# Fitting a minibinder to a DUF4262 protein

The surface this minibinder covers is mostly loops, with a few helical stretches, and it mixes hydrophobic side chains with histidines and charged groups. It belongs to a DUF4262 domain-containing protein from Hyphomonas. None of these binders has been made or tested, so all structures and binding effects are predictions.

Target sequence: MLKSPSPEDLSLDRRRGTARHSPMAGGIVSEEEQRILGSIEAHGWYAAHRYDPELVTPNYTYTVGFSQTLDAPEFIVFGLHRDVMYDMLANVHDQIKAGRKLEDNQVWKGLHEDFDCVGRKVSHEDAFGKYAELADWLWSRNGQGGHPALVQIVWPGLLDGLYPWDEGCRDSVADAQPKLWR

The 66-residue starting binder: SSEELKKEYSDLLLIYAFFLLRKQGRPIDFEKEGASPDSVRYDDETDKYYLTLVGDKTYNIEIDVN

Predicted complex (target, then binder):
């Protein structure tokens, strides 16, 4: 009983499946794409929640719109409850909007009150097609080549403070977070 | 061991439990209370979840997951 309501209850990631986001031909914007664009206009970004049963990858959430409204990377976080991940990414949004400068390997405080996180630049080029396809869609729609920058928010074990790269990090913490920074 | 398995399972549930408590206006100041988070468990008899904290004494805090 871990479900809770959220502003993104109607997001496409609730409908599990193998289908990827496919833009309409000729520039026609689908109802779903209109919802994404509307959220970006109203709030500066859209949270895309995903679960992929074909991969032994836990659920995740990533941002769509930071590249447009903040001139910043999109962010992704894995393996926590959807509402927790949404709140963490909303805090990332607020910190960047308040003028935070971004660097690889920087510590992120204030995303969750009980632990600090680390932001890691995603180095795997195929990560966008695998995880962040809507961010890729927006980037292309805005006339950009390639992919937007992507940063993974990495969280530690609550009880021991260990991150996936630390010796002794528990499997439940490490396996919940794909290593996209390698 | 049972303690090791309990810790593995607890990280994710503890993270969510603390998030819920704060959203519900029930935050816990662990340094002030002198207690550490231990586990989250479901009680079949009460049909409720409980957060267990351990310090000088053991505390069980009901969590509303609805």
């Amino acid at each position: 009983m871990l479900k809770s309501p959220s502003p993104e209850d109607l997001s496409l990631d609730r409908r599990r499946g193998t289908a990827r986001h496919s833009p309409m031909a000729g520039g026609i914007v689908s109802e779903e794409e209109q919802r994404i664009l509307g959220s970006i206009e109203a709030h500066g970004w859209y949270a895309a929640h995903r679960y992929d049963p074909e991969l032994v990858t836990p659920n995740y959430t990533y941002t769509v719109g930071f590249s447009q409204t903040l001139d910043a990377p999109e962010f992704i976080v894995f393996g926590l409850h959807r509402d927790v991940m949404y709140d963490m990414l909303a805090n990332v949004h607020d910190q960047i909007k308040a003028g935070r400068k971004l660097e690889d390997n920087q510590v992120w405080k204030g995303l969750h009150e009980d632990f600090d996180c680390v932001g890691r630049k995603v180095s795997h080029e195929d990560a966008f097609g695998k995880y962040a396809e809507l961010a890729d869609w927006l980037w292309s729609r805005n006339g950009q080549g390639g992919h937007p920058a992507l940063v993974q928010i990495v969280w530690p074990g609550l009880l021991d403070g260990l991150y996936p790269w630390d010796e002794g990090c528990r499997d439940s913490v490490a396996d919940a977070q794909p290593k996209l920074w390698r | 061991s049972s303690e090791e398995l309990k810790k593995e399972y607890s990280d994710l549930l503890l993270i969510y439990a603390f998030f819920l408590l704060r959203k519900q206006g029930r935050p816990i100041d662990f340094e002030k209370e002198g207690a550490s988070p231990d586990s989250v468990r479901y009680d079949d008899e009460t049909d409720k979840y409980y957060l267990t904290l351990v310090g000088d004494k053991t505390y069980n805090i009901e969590i509303d997951v609805n």

The binder's second helix supplies most of the starting contacts. Each mutant is built on the current lead, the best design so far, and compared with it. All mutations are in the binder.

## The second helix and the loop before it

The first mutant combines I15->F, R22->Y and K23->R, and its predicted affinity is lower. In the start, I15 nestles among the target's L80, H112, F115, W155 and L158, while R22 and K23 form salt bridges to target acids. The mutant cannot be placed reliably, so crowding at 15 and lost charge at 22 are only possible causes.

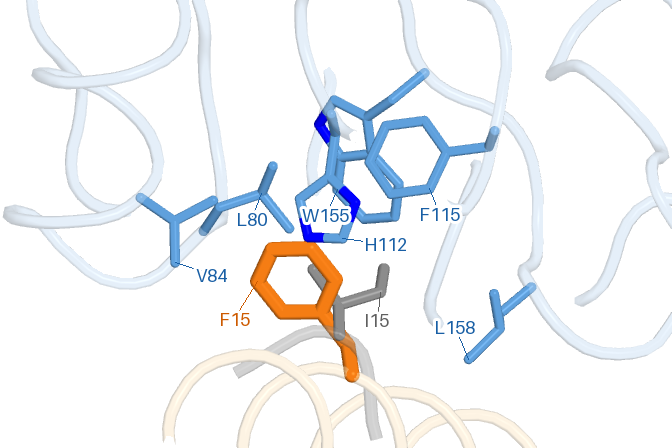
I15->F overlaid on the earlier pose near target L80, F115 and W155, with the old side chain gray, the new one orange and target residues blue. Each close-up shows one of several predicted models, with close polar atoms joined by dashes; a bond that most other predictions lack is treated as absent in the text.

With L12->Q and Y16->L, the modelled interface improves greatly. Q12 keeps leucine's contact with target W155 and adds a hydrogen bond to the backbone of target S172. L16 still rests against target H81, without tyrosine's hydrogen bond. The binder also shifts, and neither mutation can take sole credit. Both enter the current lead.

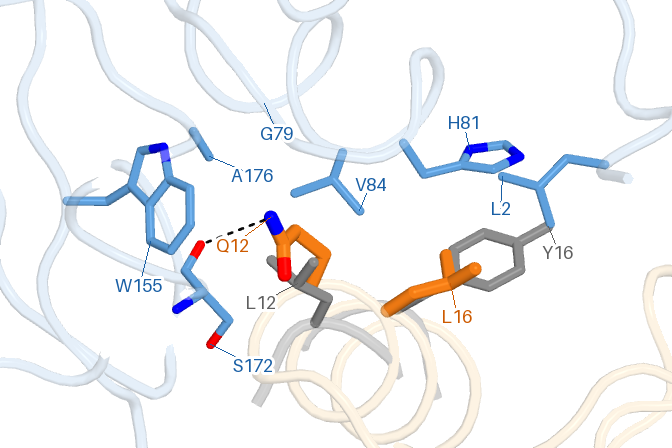
L12->Q and Y16->L with target H81, W155 and S172.

Y9->F and D11->E are expected to reduce affinity sharply. In the current lead, the loop residue Y9 leans on target R170, while D11 forms a salt bridge with R170 and hydrogen bonds with target S172. The mutant's position is uncertain, but glutamate may be too long to preserve that geometry.

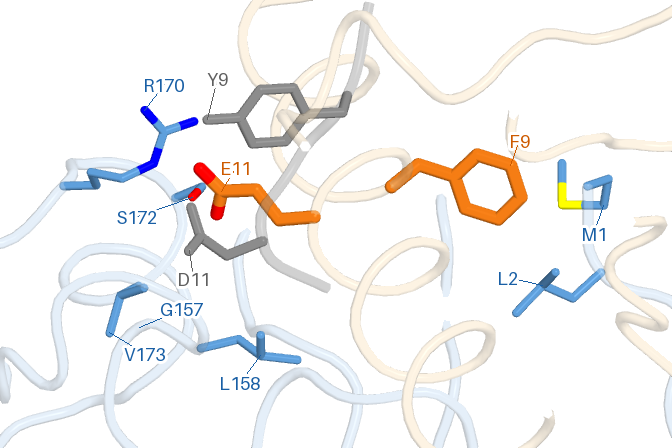
Y9->F and D11->E overlaid on the earlier pose near target R170, S172 and V173.

## The strands and a neighboring loop

Predicted affinity is higher with F30->L in a loop, P37->V in the first strand and Y49->I in the second. V37 contacts target L159 as proline does, L30 now grazes it, and position 49 has no lasting contact either way. The binder shifts and I15 gains a backbone hydrogen bond to target H112, suggesting an indirect benefit. All three mutations are carried forward.

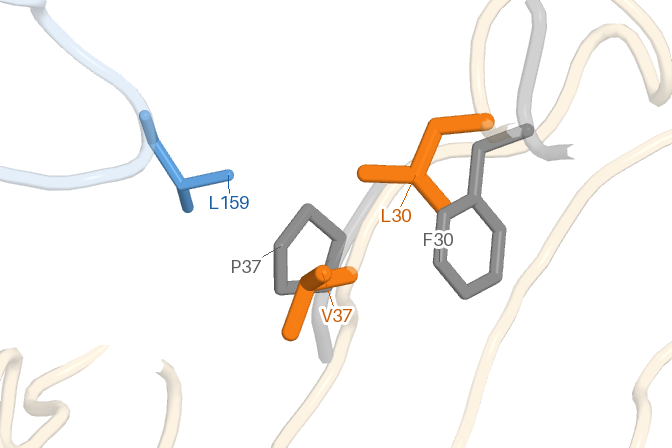
P37->V and F30->L beside target L159, with the old binder overlaid on the new pose.

## Along the binding face

Y9->W with F19->V is predicted to diminish binding greatly. W9 preserves tyrosine's contacts. F19, however, lies across the target's D83, V84 and D87, whereas valine only brushes V84 and H112. The binder moves, and I15 loses touch with target L80 and H112. Valine probably lacks the ring's reach, though its effect is not isolated.

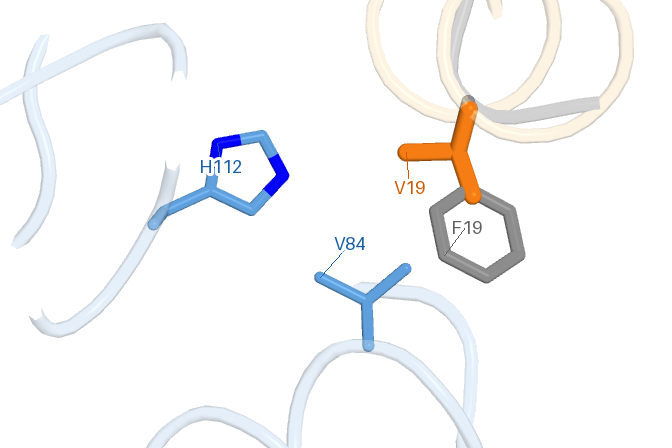
F19->V near target V84 and H112, with the old binder overlaid on the new pose.

L14->Q and R22->I, both in the second helix, give much lower predicted affinity. L14 normally lies against target L158 and L159, while R22 touches target E113 and pairs with D114. No dependable structure emerges, but a polar group facing leucines and a hydrophobic one facing acids are both plausible mismatches.

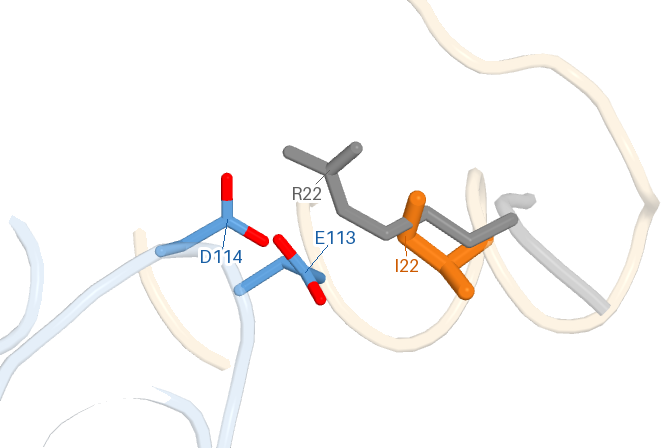
R22->I overlaid on the earlier pose beside target E113 and D114.

After D11->V and Q12->T, the modelled interface deteriorates badly. Both positions keep their hydrophobic partners on the target: V173 for 11, L80 and W155 for 12. Gone are the salt bridge to target R170 and both hydrogen bonds to S172, along with some packing by binder Y9 and V37. Nonpolar contact alone seems insufficient here.

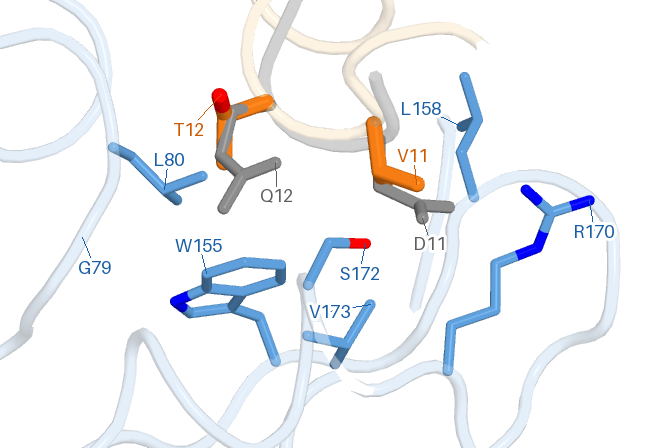
D11->V and Q12->T with target W155, R170, S172 and V173.

D38->E leaves predicted affinity essentially unchanged. Neither acid at this first-strand position makes a persistent contact with the target, and the current lead keeps D38.

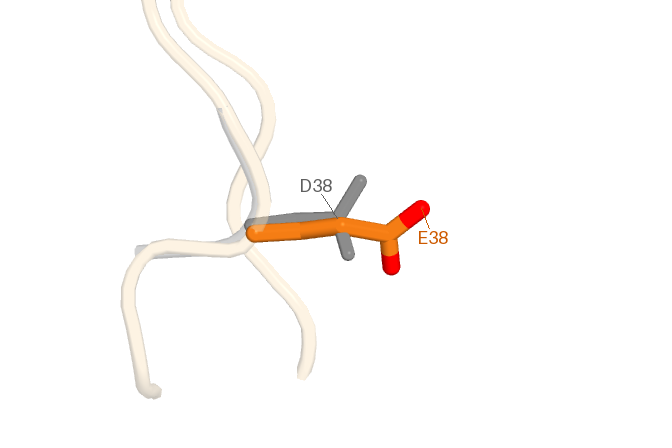
D38->E, with no target residue near enough to draw.

Together, D11->R, I15->E and F19->M are expected to reduce affinity severely. There is no reliable pose to inspect. The mutations could put a positive charge by target R170 and an acid in the hydrophobic pocket that holds I15, besides removing the ring that covers target V84.

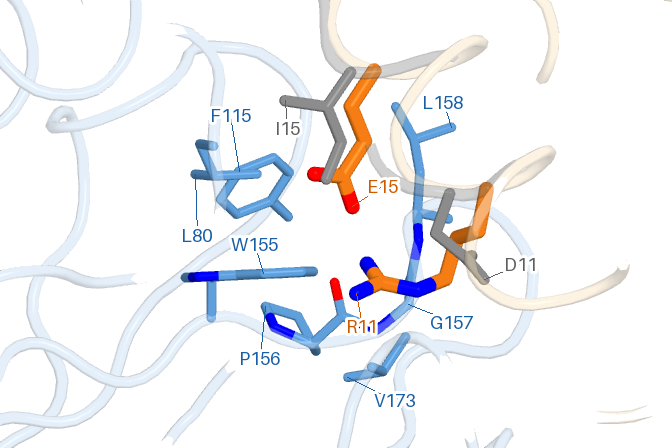
I15->E and D11->R overlaid on the earlier pose near target F115, W155 and V173.

Predicted affinity is also far lower for Y9->E with F19->D. E9 gives up tyrosine's contacts with target L159 and R170, and the binder shifts. D19 replaces a well-packed ring with a negative charge close to target D87, which probably repels it.

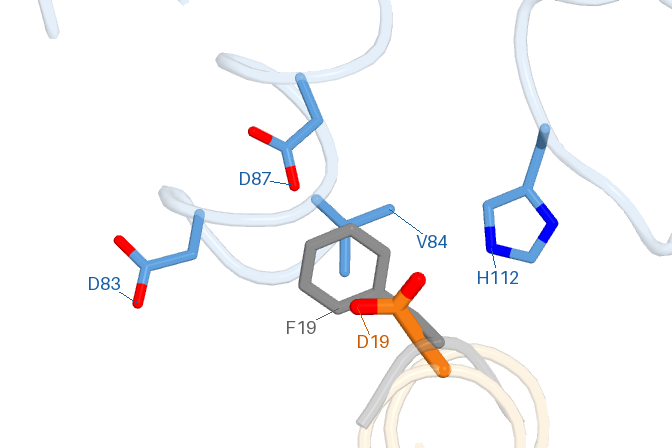
F19->D with target D83, V84 and D87.

I15->S and L16->F make the modelled interface deteriorate sharply. Serine retains the backbone hydrogen bond to target H112 but loses all of isoleucine's packing. F16 reaches target V84 as well as H81, apparently too little to offset a vacated pocket.

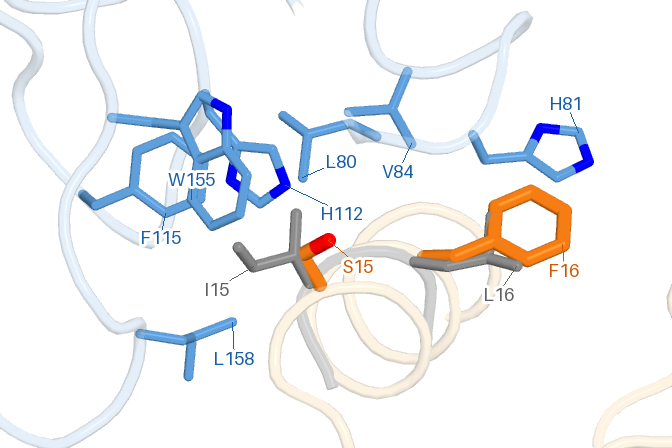
I15->S and L16->F with target H81, V84, H112 and W155.

## The binder's N-terminal side

Y9->S on its own is predicted to boost binding. Tyrosine's contacts with target L159 and R170 disappear, and serine merely skims S172, so the local contacts do not explain the gain. It may come from the binder resettling: L5 now meets target H81, and Q12 leaves target L80, W155 and S172 to hydrogen bond with the backbone of G79. S9 joins the current lead.

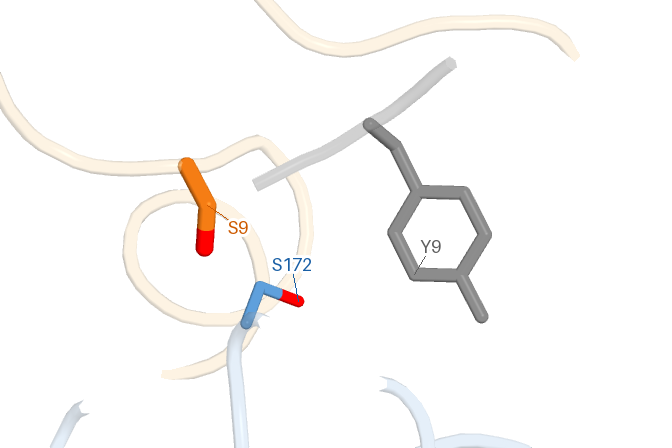
Y9->S near target S172, with the old binder overlaid on the new pose.

K7->R in the first helix and T58->I in the third strand make little difference to predicted affinity. Where lysine grazes target Y51 and P53, arginine hydrogen bonds to Y51 and touches L55. Position 58 stays off the interface. Extra contacts need not bring a net gain, and neither mutation is kept.

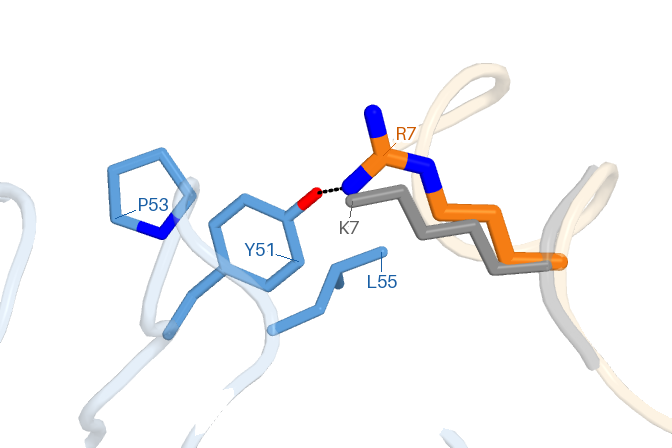
K7->R with target Y51, P53 and L55.

## The middle of the second helix

Q12->L, which restores the starting residue, is expected to reduce affinity greatly. Leucine touches target W155 but cannot make glutamine's hydrogen bond to the G79 backbone. Binder D11 also loses target V173, while E4 gains a hydrogen bond to target N59. This single mutation shows that Q12 matters in the current lead, probably through its amide.

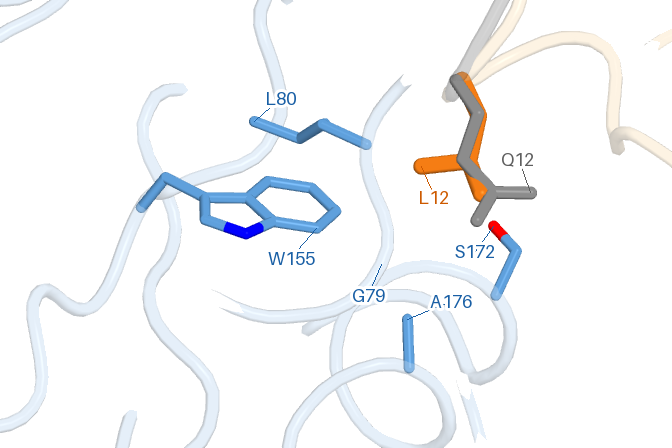
Q12->L with target G79, L80 and W155.

With F19->N, predicted affinity is much lower. Asparagine keeps contact with target V84 but not D83 or D87. The binder's I15 and F18 also lose target H112 and D114, respectively, suggesting that the ring helps seat this whole stretch of helix.

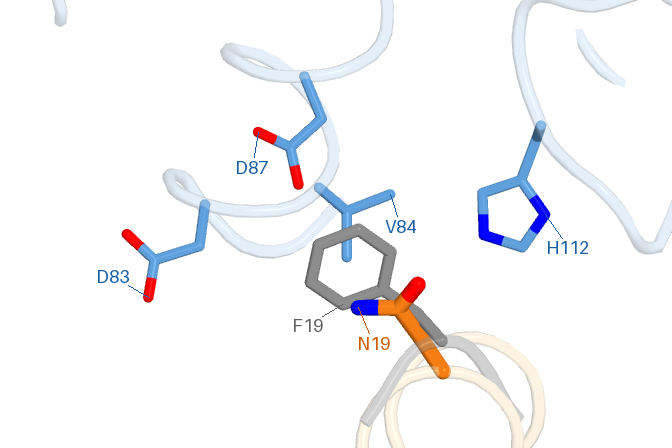
F19->N with target D83, V84, D87 and H112.

I15->Q is predicted to diminish binding substantially. Glutamine still touches target L80, F115, W155 and L158, but both the packing and the backbone hydrogen bond with H112 are lost. Burying a polar amide among hydrophobic side chains probably adds a cost.

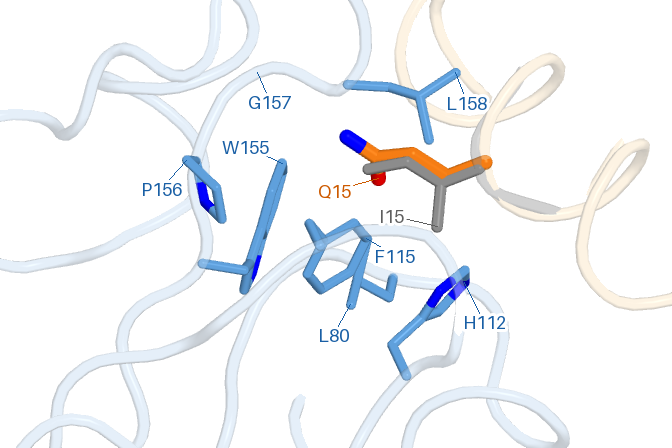
I15->Q among target L80, H112, F115, W155 and L158.

Combining I15->S, L16->Q and F19->H gives far lower predicted affinity. The original side chains fill the pocket and cover target H81 and V84. The mutant cannot be positioned with confidence, plausibly because so much of the hydrophobic face has turned polar.

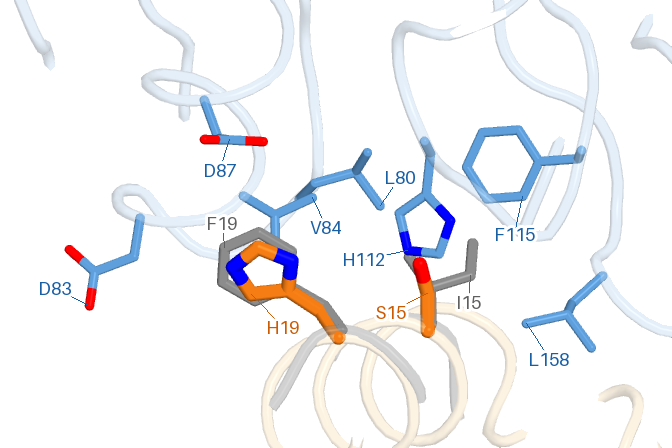
I15->S and F19->H overlaid on the earlier pose near target L80, V84, D87 and F115.

## The interface as a whole

The best design overall carries Y9->S, L12->Q, Y16->L, F30->L, P37->V and Y49->I. Its predicted affinity is far higher than the start's, and its interface is modelled with confidence.

Final sequence: SSEELKKESSDQLLILAFFLLRKQGRPIDLEKEGASVDSVRYDDETDKIYLTLVGDKTYNIEIDVN

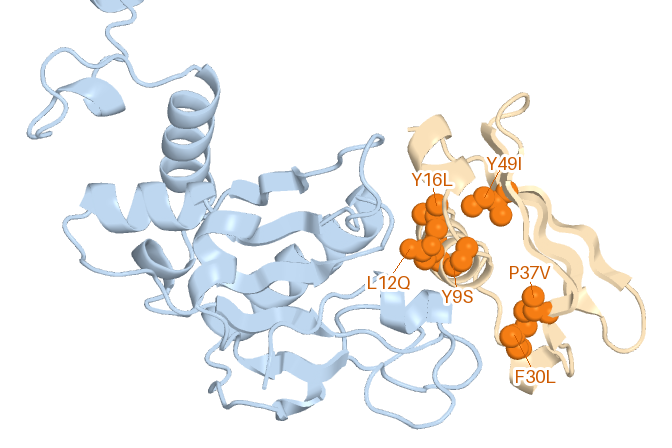
The final complex, with the target pale blue, the binder pale orange and side chains that differ from the start as orange spheres.

The predictions favor a helix with two hydrophobic anchors: isoleucine at 15, in the pocket of target L80, H112, F115, W155 and L158, and phenylalanine at 19, across target D83, V84 and D87. Beside them, they favor glutamine at 12 to hydrogen bond with the target's backbone, and serine over tyrosine at 9.

Other preferences are less certain, resting on combined mutations or on contacts alone. Aspartate at 11 suits target R170 and S172. Hydrophobic residues at 14, 18 and 37 cover target L158 and L159, leucine at 16 meets H81, and positive charges at 22 and 23 pair with target D114 and D87.

The predictions argue against small or polar replacements for either anchor, like charges facing target D87 or R170, and trading the hydrogen bonds at 11 and 12 for hydrophobic contact alone.